Mutating a minibinder against an FHA domain-containing protein

The target is an FHA domain-containing protein from the Terrabacteria group.

Target sequence: MTKCPSCGAPVDGNEGSCPECNSSLEGSTQSFAPVGPEDESGLNEVPRTESPVLVVHKGHETGQKFYVDRPRLTLGRDPRADVFLNDVTVSRNHAVVSMAGSEISIEDVGSLNGIYVNGVSVDKAILHDGDRVQIGTFQMVFLTGKDQ

Starting binder sequence: SMSEKEKEIERLLEEMERLVEAFRGNKWVKQAEDELEYVKEAVEYEPPEYVIYMLRMYIAMMKKRLEEIKQQ

The two are predicted to dock like this:
């Protein structure tokens, strides 16, 4: 018996929507959900800046932050990457985050493992506030700091 | 034993080299070559057990990517 992450009501693991609050359970990644209690997500907030940020979550105390403060950020196991993710499951040149105006996207640039956004394998995706990004064993949350 | 692990590393390296060659002509070849060079360097500095783990991970990842390419 699990609990709905939105309202705390008990739910069956086979349900696609919470029967109490009608929240979608399909988009919830249970293994990625505990950044803290839902009402404490604000306590884990990155200070709201004008630059969007990728926050690494490895379950507990890891809060490494990578600000999207230029048009192109590289992600990979190469020590020269803007987002350095040092694990065998991450390709040297794994992905690129691009900023065009207010649009932030992530693109797989030939990685062996691919990239996942909200649990879905993608070649390229536009990122929105709260999106979960997985690269190899690294799990990150994208936060914009604008307009909630 | 060390001799058994060294033979396994040699065998896995040969398999990885064959997989890198299979990427020839695809946009992923540079990444595959980079990972091969990375693990070759690791042979000199990492424990043999970790090198075997690296090799097995890279081989699995390369096989999966090559299969996806064939389905396109």
């Amino acid at each position: 018996m699990t609990k709905c992450p939105s309202c705390g009501a008990p739910v069956d693991g086979n349900e696609g929507s919470c029967p109490e609050c009608n929240s979608s359970l399909e988009g919830s990644t249970q293994s990625f959900a505990p950044v803290g209690p839902e009402d404490e997500s604000g306590l884990n907030e990155v200070p709201r800046t004008e630059s969007p940020v990728l926050v690494v979550h490895k379950g507990h105390e890891t809060g490494q932050k990578f600000y999207v403060d230029r048009p192109r950020l590289t992600l990979g196991r190469d020590p020269r990457a803007d987002v350095f993710l040092n694990d065998v499951t991450v390709s040297r040149n794994h992905a690129v985050v691009s900023m065009a105006g207010s649009e932030i996207s992530i693109e797989d640039v030939g990685s062996l493992n691919g990239i996942y956004v909200n649990g879905v394998s993608v070649d390229k995706a536009i990122l929105h506030d709260g999106d979960r990004v997985q690269i190899g064993t690294f799990q990150m949350v994208f936060l914009t700091g604008k307009d909630q | 034993s060390m001799s058994e692990k060294e033979k396994e590393i040699e065998r896995l390296l040969e398999e990885m080299e064959r997989l890198v060659e299979a990427f020839r002509g695809n946009k992923w070849v540079k990444q595959a070559e980079d990972e091969l060079e990375y693990v070759k360097e690791a042979v000199e500095y990492e424990p043999p057990e970790y090198v075997i783990y690296m090799l097995r991970m890279y081989i699995a990842m390369m096989k999966k990517r090559l299969e996806e390419i064939k389905q396109q």

Every structure here, and every verdict on whether binding rises, falls or holds, is computed rather than measured.

How does Y38W, in the binder's second helix, alter the way the starting design recognises the target?

Result: Predicted recognition worsens. The binder's Tyr38 rests against the target's Arg77, whereas the tryptophan design cannot be placed reliably on the target. The larger ring may fit poorly beside that arginine. The starting design remains the incumbent, the best so far and the base for the next mutation.

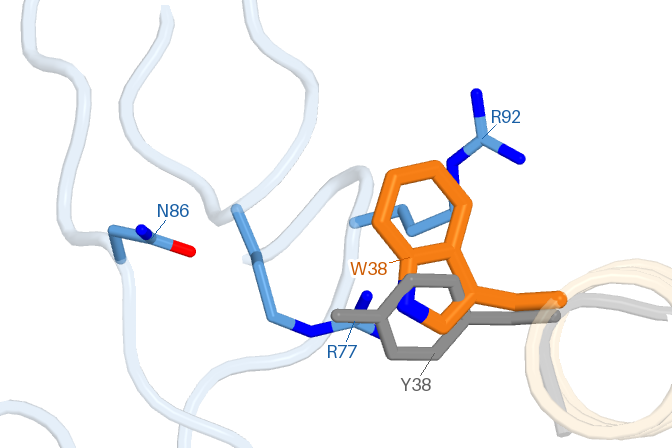
Y38W is shown near the target's Arg77, Asn86 and Arg92, with the old side chain gray, the new one orange and target residues blue. Here and below, any dashes link polar atoms that lie close in one sampled model; the text goes by what most predictions agree on, which may be fewer bonds.

True or false: compared with the incumbent, R65Q in the third helix changes binding very little.

Result: False; predicted binding deteriorates. The binder's Arg65 forms a salt bridge with the target's Asp108 and a hydrogen bond to the target backbone at Ser111. Glutamine is shorter and uncharged, so it probably cannot do the same work, and the design has no dependable docking position. The arginine stays.

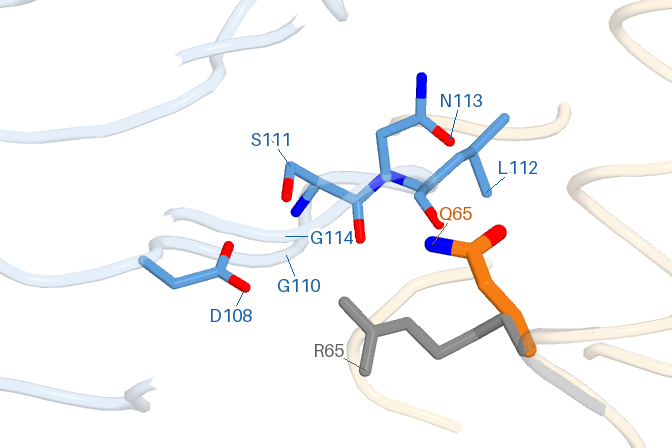
R65Q is laid onto the earlier design's pose, beside the target's Asp108, Ser111 and Leu112.

In what direction, if any, would D34E in the second helix move binding?

Result: No direction; predicted binding stays about where it was. The binder's Asp34 only grazes the target's Arg92. Glutamate keeps the negative charge and reaches further, but although the binder shifts, it merely brushes the target's Arg92 and Asn93. The mutation is not kept.

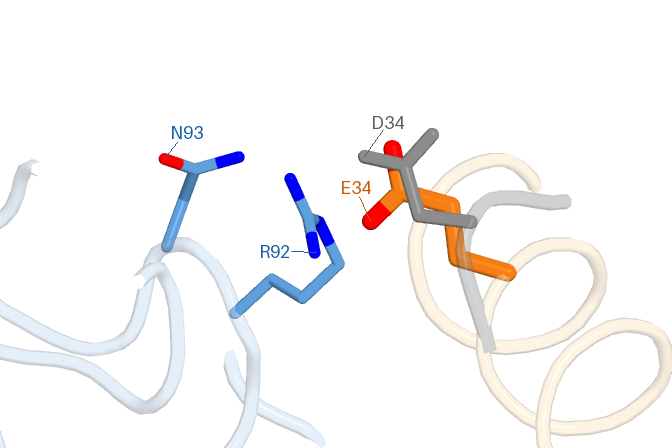
D34E appears with the target's Arg92 and Asn93.

Does Y53K, in the third helix, leave binding intact?

Result: No, it is predicted to impair binding. The binder's Tyr53 lies against the target's Val88, and with lysine there the binding arrangement becomes uncertain. A flexible, charged side chain at this position may cover the nonpolar valine less well than a ring does. The incumbent stands.

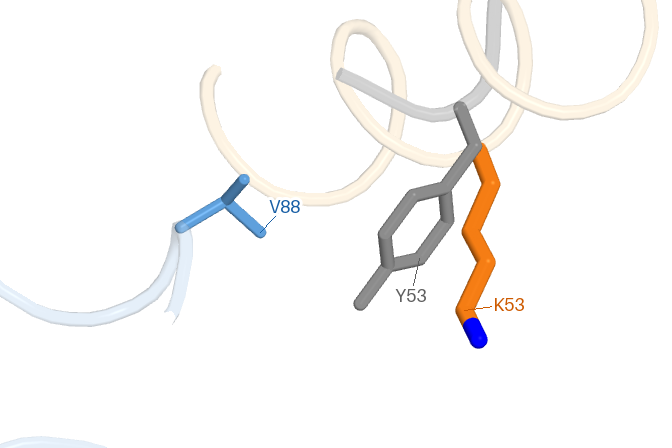
Y53K is shown beside the target's Val88.

How does W28L+M61F+R65W, spanning the second and third helices, alter recognition of the target?

Result: Modelled recognition worsens. In the incumbent, Trp28 covers the target's Gly110, Met61 nestles among the target's Thr89, Leu112 and Asn113, and Arg65 holds the target's Asp108 and Ser111. The new design yields no trustworthy complex and is dropped. Losing the arginine is a plausible cause, given R65Q, but any of the mutations could contribute.

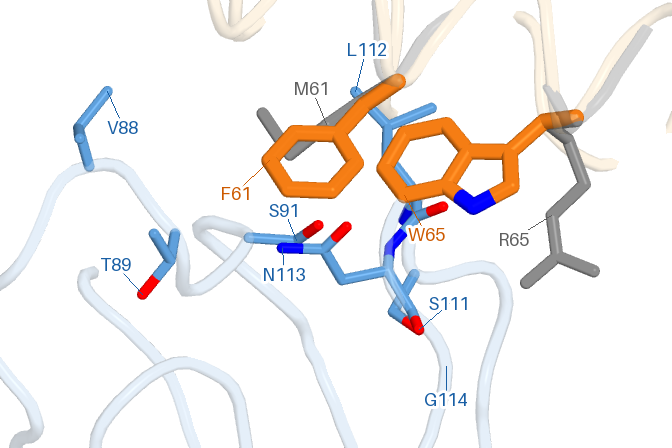
M61F+R65W is laid onto the earlier design's pose, near the target's Thr89, Ser111, Leu112 and Asn113.

True or false: compared with the incumbent, Q31N in the second helix changes binding very little.

Result: False; predicted binding improves greatly. The binder's Gln31 leans on the target's Ser91 and Leu112. Asn31 keeps the serine contact, gives up the leucine, and makes hydrogen bonds to the target backbone at Asn93 and Gly110 as the binder shifts position.

Asparagine carries the same amide as glutamine on a chain one carbon shorter. That seems to put the amide where it can bridge two target loops, with less flexibility to lose on binding. This design becomes the incumbent.

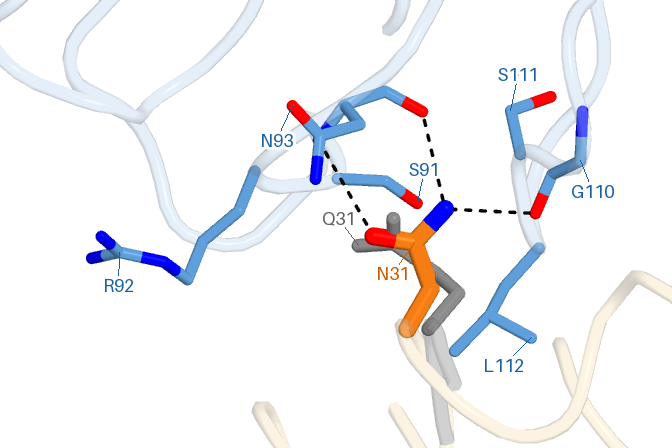
Q31N is shown among the target's Ser91, Asn93, Gly110 and Leu112.

In what direction, if any, would D34S move binding?

Result: Neither way; computed binding stays roughly put. In the new incumbent, Asp34 sits against the target's Arg92, which the smaller, neutral serine hardly reaches. Since both lengthening and removing the acid make little difference, charge here appears to matter little. The aspartate is retained.

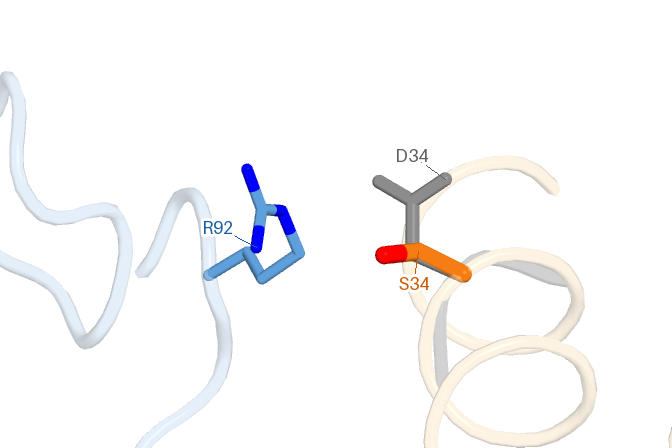
D34S appears beside the target's Arg92, with the old binder laid onto the new pose.

Does A22R+M54K+Y58L leave binding intact?

Result: Yes, and it improves predicted binding. Binder position 22, in the first helix, has no consistent target contact before or after. In the third helix, Met54 and Tyr58 both press on the target's Val88, and so do Lys54 and Leu58.

Leucine and the hydrocarbon stem of lysine are reasonable partners for valine, but the contacts do not explain the gain, and no single mutation can take the credit. All three pass into the new incumbent.

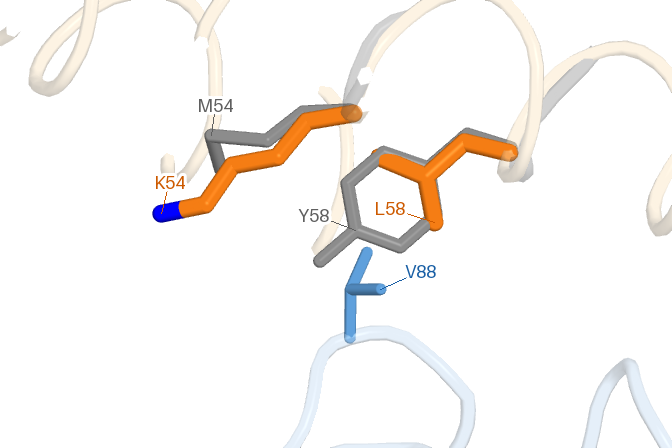
M54K+Y58L is shown at the target's Val88, with the old binder laid onto the new pose.

How does W28H+D34Q+R65S alter the way the binder recognises the target?

Result: Predicted recognition worsens sharply. The incumbent's Trp28 lies over the target's Gly110 and, like its Arg65, hydrogen-bonds to the target backbone at Ser111. That arginine also pairs with the target's Asp108, while the binder's Asp34 meets the target's Arg92.

The new design has no convincing placement and is discarded. Shrinking binder residues 28 and 65 together may release the target loop around Ser111, though the individual effects cannot be separated.

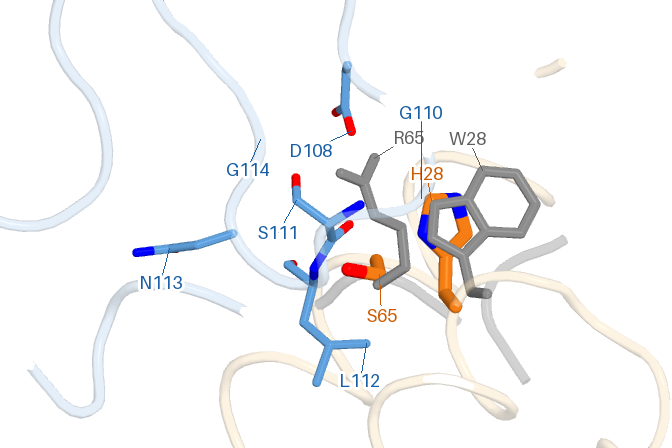
W28H+R65S is laid onto the earlier design's pose, near the target's Asp108, Gly110 and Ser111.

True or false: K64R, in the third helix, changes binding very little.

Result: True, according to the prediction. The binder's Lys64 skims the target's Tyr116, whereas Arg64 keeps the positive charge and donates a hydrogen bond to the target's Asn113. That bond may do little more than replace one with water. The incumbent keeps its lysine.

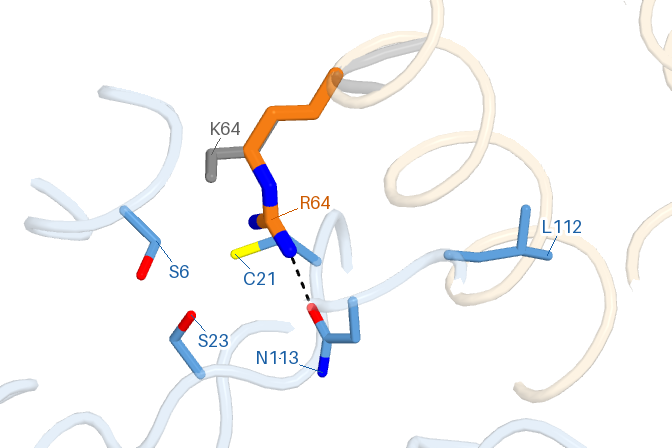
K64R appears with the target's Ser6, Cys21, Ser23, Leu112 and Asn113, with the old binder laid onto the new pose.

In what direction, if any, would E49R+Y53W+M61L, all in the third helix, move binding?

Result: Steeply downward in the prediction. Binder position 49 makes no lasting target contact either way. Trp53 only grazes the target's Val88, where Tyr53 sits snugly, and Leu61 keeps methionine's contact with the target's Asn113 but loses Thr89 and Leu112.

Elsewhere, the binder's Lys54 leaves the target's Val88, while the binder's Lys27 picks up the target's Gly110. Looser packing along the third helix is a likely explanation, without singling out one mutation. The design is set aside.

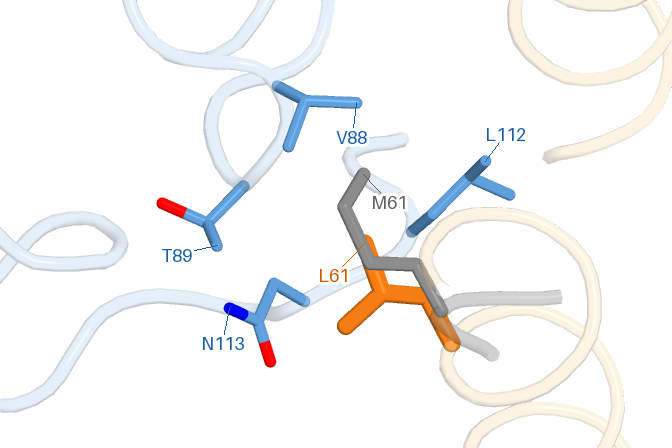
M61L is shown among the target's Val88, Thr89, Leu112 and Asn113.

Does E35D, in the second helix, leave binding intact?

Result: Yes, and modelled binding improves. The binder's Glu35 forms a salt bridge with the target's Arg77, hydrogen-bonds to the target backbone at Arg92 and touches the target's Leu112. Asp35 retains only the salt bridge, so the contacts alone do not account for the improvement. Perhaps the shorter acid holds the charge pair with less strain. This design takes over as the incumbent.

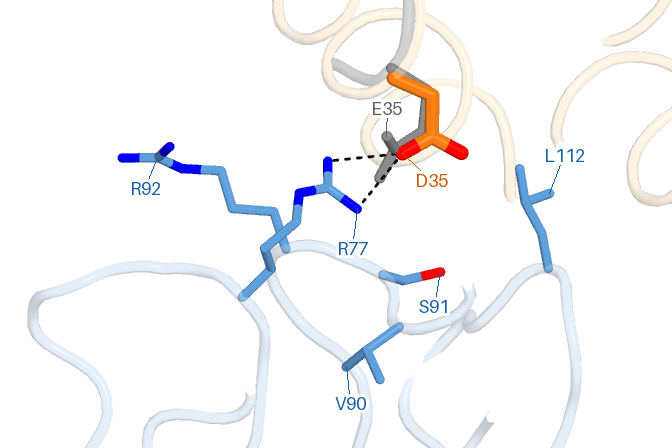
E35D appears beside the target's Arg77, Arg92 and Leu112.

How does W28Y alter recognition of the target?

Result: Predicted recognition is essentially unchanged. The binder's Trp28 now covers the target's Gly110 and Leu112 and hydrogen-bonds to the target backbone at Ser111. Tyr28 keeps only the glycine contact. Glycine has no side chain, so a flat ring can lie close to its backbone, and that may be this position's main job. The tryptophan stays.

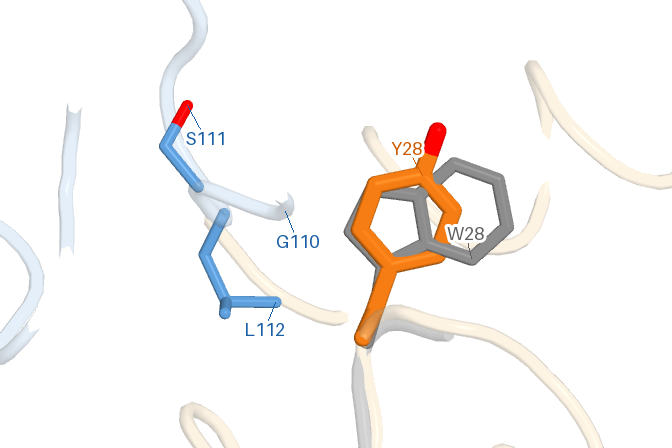
W28Y is shown against the target's Gly110, Ser111 and Leu112.

True or false: compared with the incumbent, W28Y+E33K+M61I changes binding very little.

Result: True; computed binding is about the same. This time the binder's Tyr28 reaches both Gly110 and Leu112 on the target, still without tryptophan's hydrogen bond. Binder position 33, in the second helix, has no regular target partner with either charge.

Ile61 preserves methionine's contacts with the target's Thr89 and Asn113 and adds Leu112, suggesting that another nonpolar shape can serve, at least in this combination. None of these mutations is carried forward.

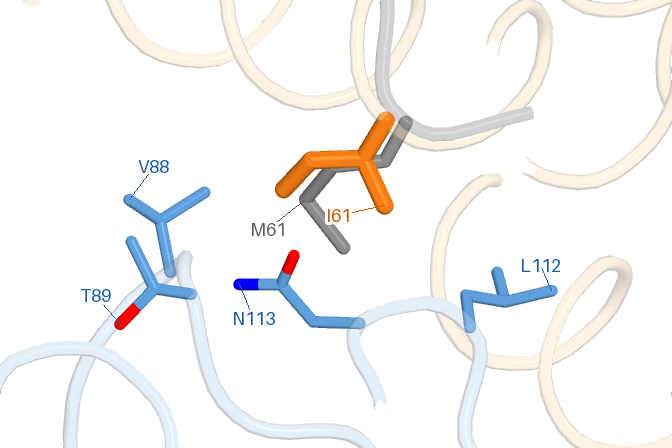
M61I appears among the target's Val88, Thr89, Leu112 and Asn113.

In what direction, if any, would A32V+M62Q+R65E move binding?

Result: Predicted binding moves far downward. All three binder positions face the target's Leu112: Ala32 brushes it from the second helix, while Met62 and Arg65 rest on it from the third. In this incumbent the arginine still bonds to the target backbone at Ser111, though it no longer pairs with the target's Asp108.

The new design cannot be docked with any certainty and is rejected. Glutamate cannot donate arginine's hydrogen bond and may be repelled by that aspartate, glutamine puts a polar group by the leucine, and valine may crowd it. Their shares of the loss are unknown.

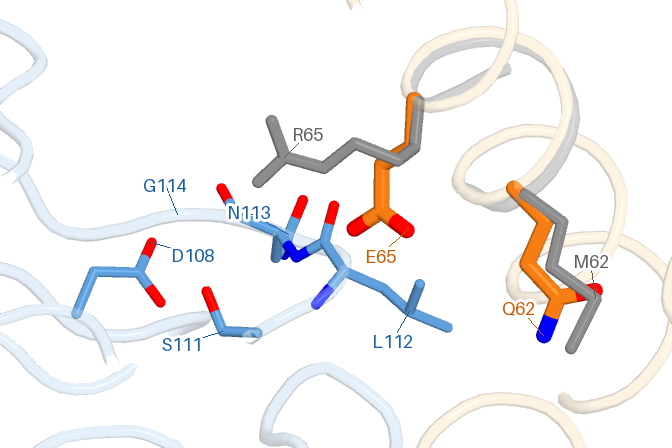
M62Q+R65E is laid onto the earlier design's pose, near the target's Asp108, Ser111 and Leu112.

Does Y53L+L58W+R65Q, along the third helix, leave binding intact?

Result: No, it severely impairs predicted binding. In the incumbent, Leu58 sits against the target's Val88, which Tyr53 now only skims, and Arg65 engages the target's Ser111 and Leu112. No reliable complex emerges for the new design. R65Q is already unfavorable alone in the starting design, and a bulky tryptophan near the valine may add to the trouble. The incumbent holds.

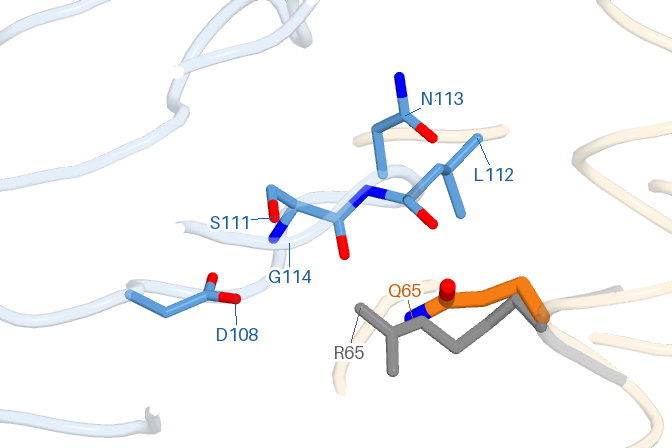
R65Q is laid onto the earlier design's pose, beside the target's Asp108, Ser111, Leu112 and Asn113.

The best design overall carries A22R+Q31N+E35D+M54K+Y58L. It is predicted to bind far better than the starting design, and its interface is modelled with confidence.

Final binder sequence: SMSEKEKEIERLLEEMERLVERFRGNKWVKNAEDDLEYVKEAVEYEPPEYVIYKLRMLIAMMKKRLEEIKQQ

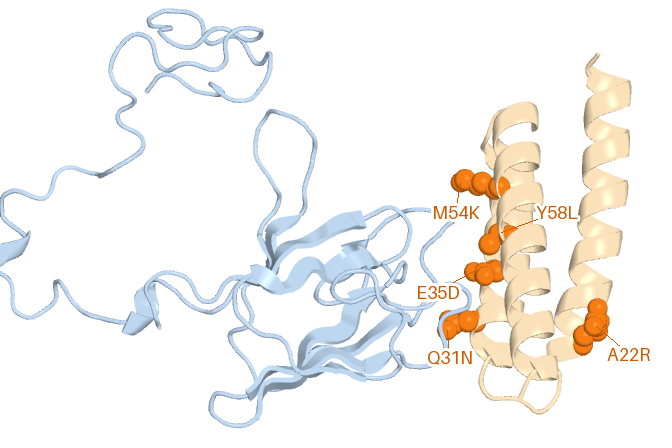
The whole final complex is shown with the target pale blue, the binder pale orange and the side chains that differ from the start as orange spheres.

This target offers a site made mostly of loops, and the predictions favor meeting it with short, well-placed polar side chains on the binder's second helix. Asn31 is the clearest case, bonding to the target backbone at Asn93 and Gly110. Asp35 is preferred over glutamate as the partner for the target's Arg77. Beside these, the predictions favor tryptophan or tyrosine at binder position 28, over the target's Gly110, and tyrosine at 38, against the target's Arg77 and Val88.

They also favor hydrocarbon cover for the target's Val88, Thr89 and Leu112. The binder's Lys54, Met57 and Leu58 surround the valine, Met57 and Met61 meet the threonine, and Phe23, Trp28 and Met62 lie against the leucine. Position 65 appears to need arginine, which reaches the target backbone at Ser111: every design that replaces it fares worse, although only glutamine is tested alone.

Besides losing that arginine, the predictions argue against tryptophan at binder position 38 and lysine at 53, and against combinations that loosen the third helix's packing. The substitutions tried alone at 34 and 64 make little difference, so an extra contact is not by itself a reason to expect tighter binding.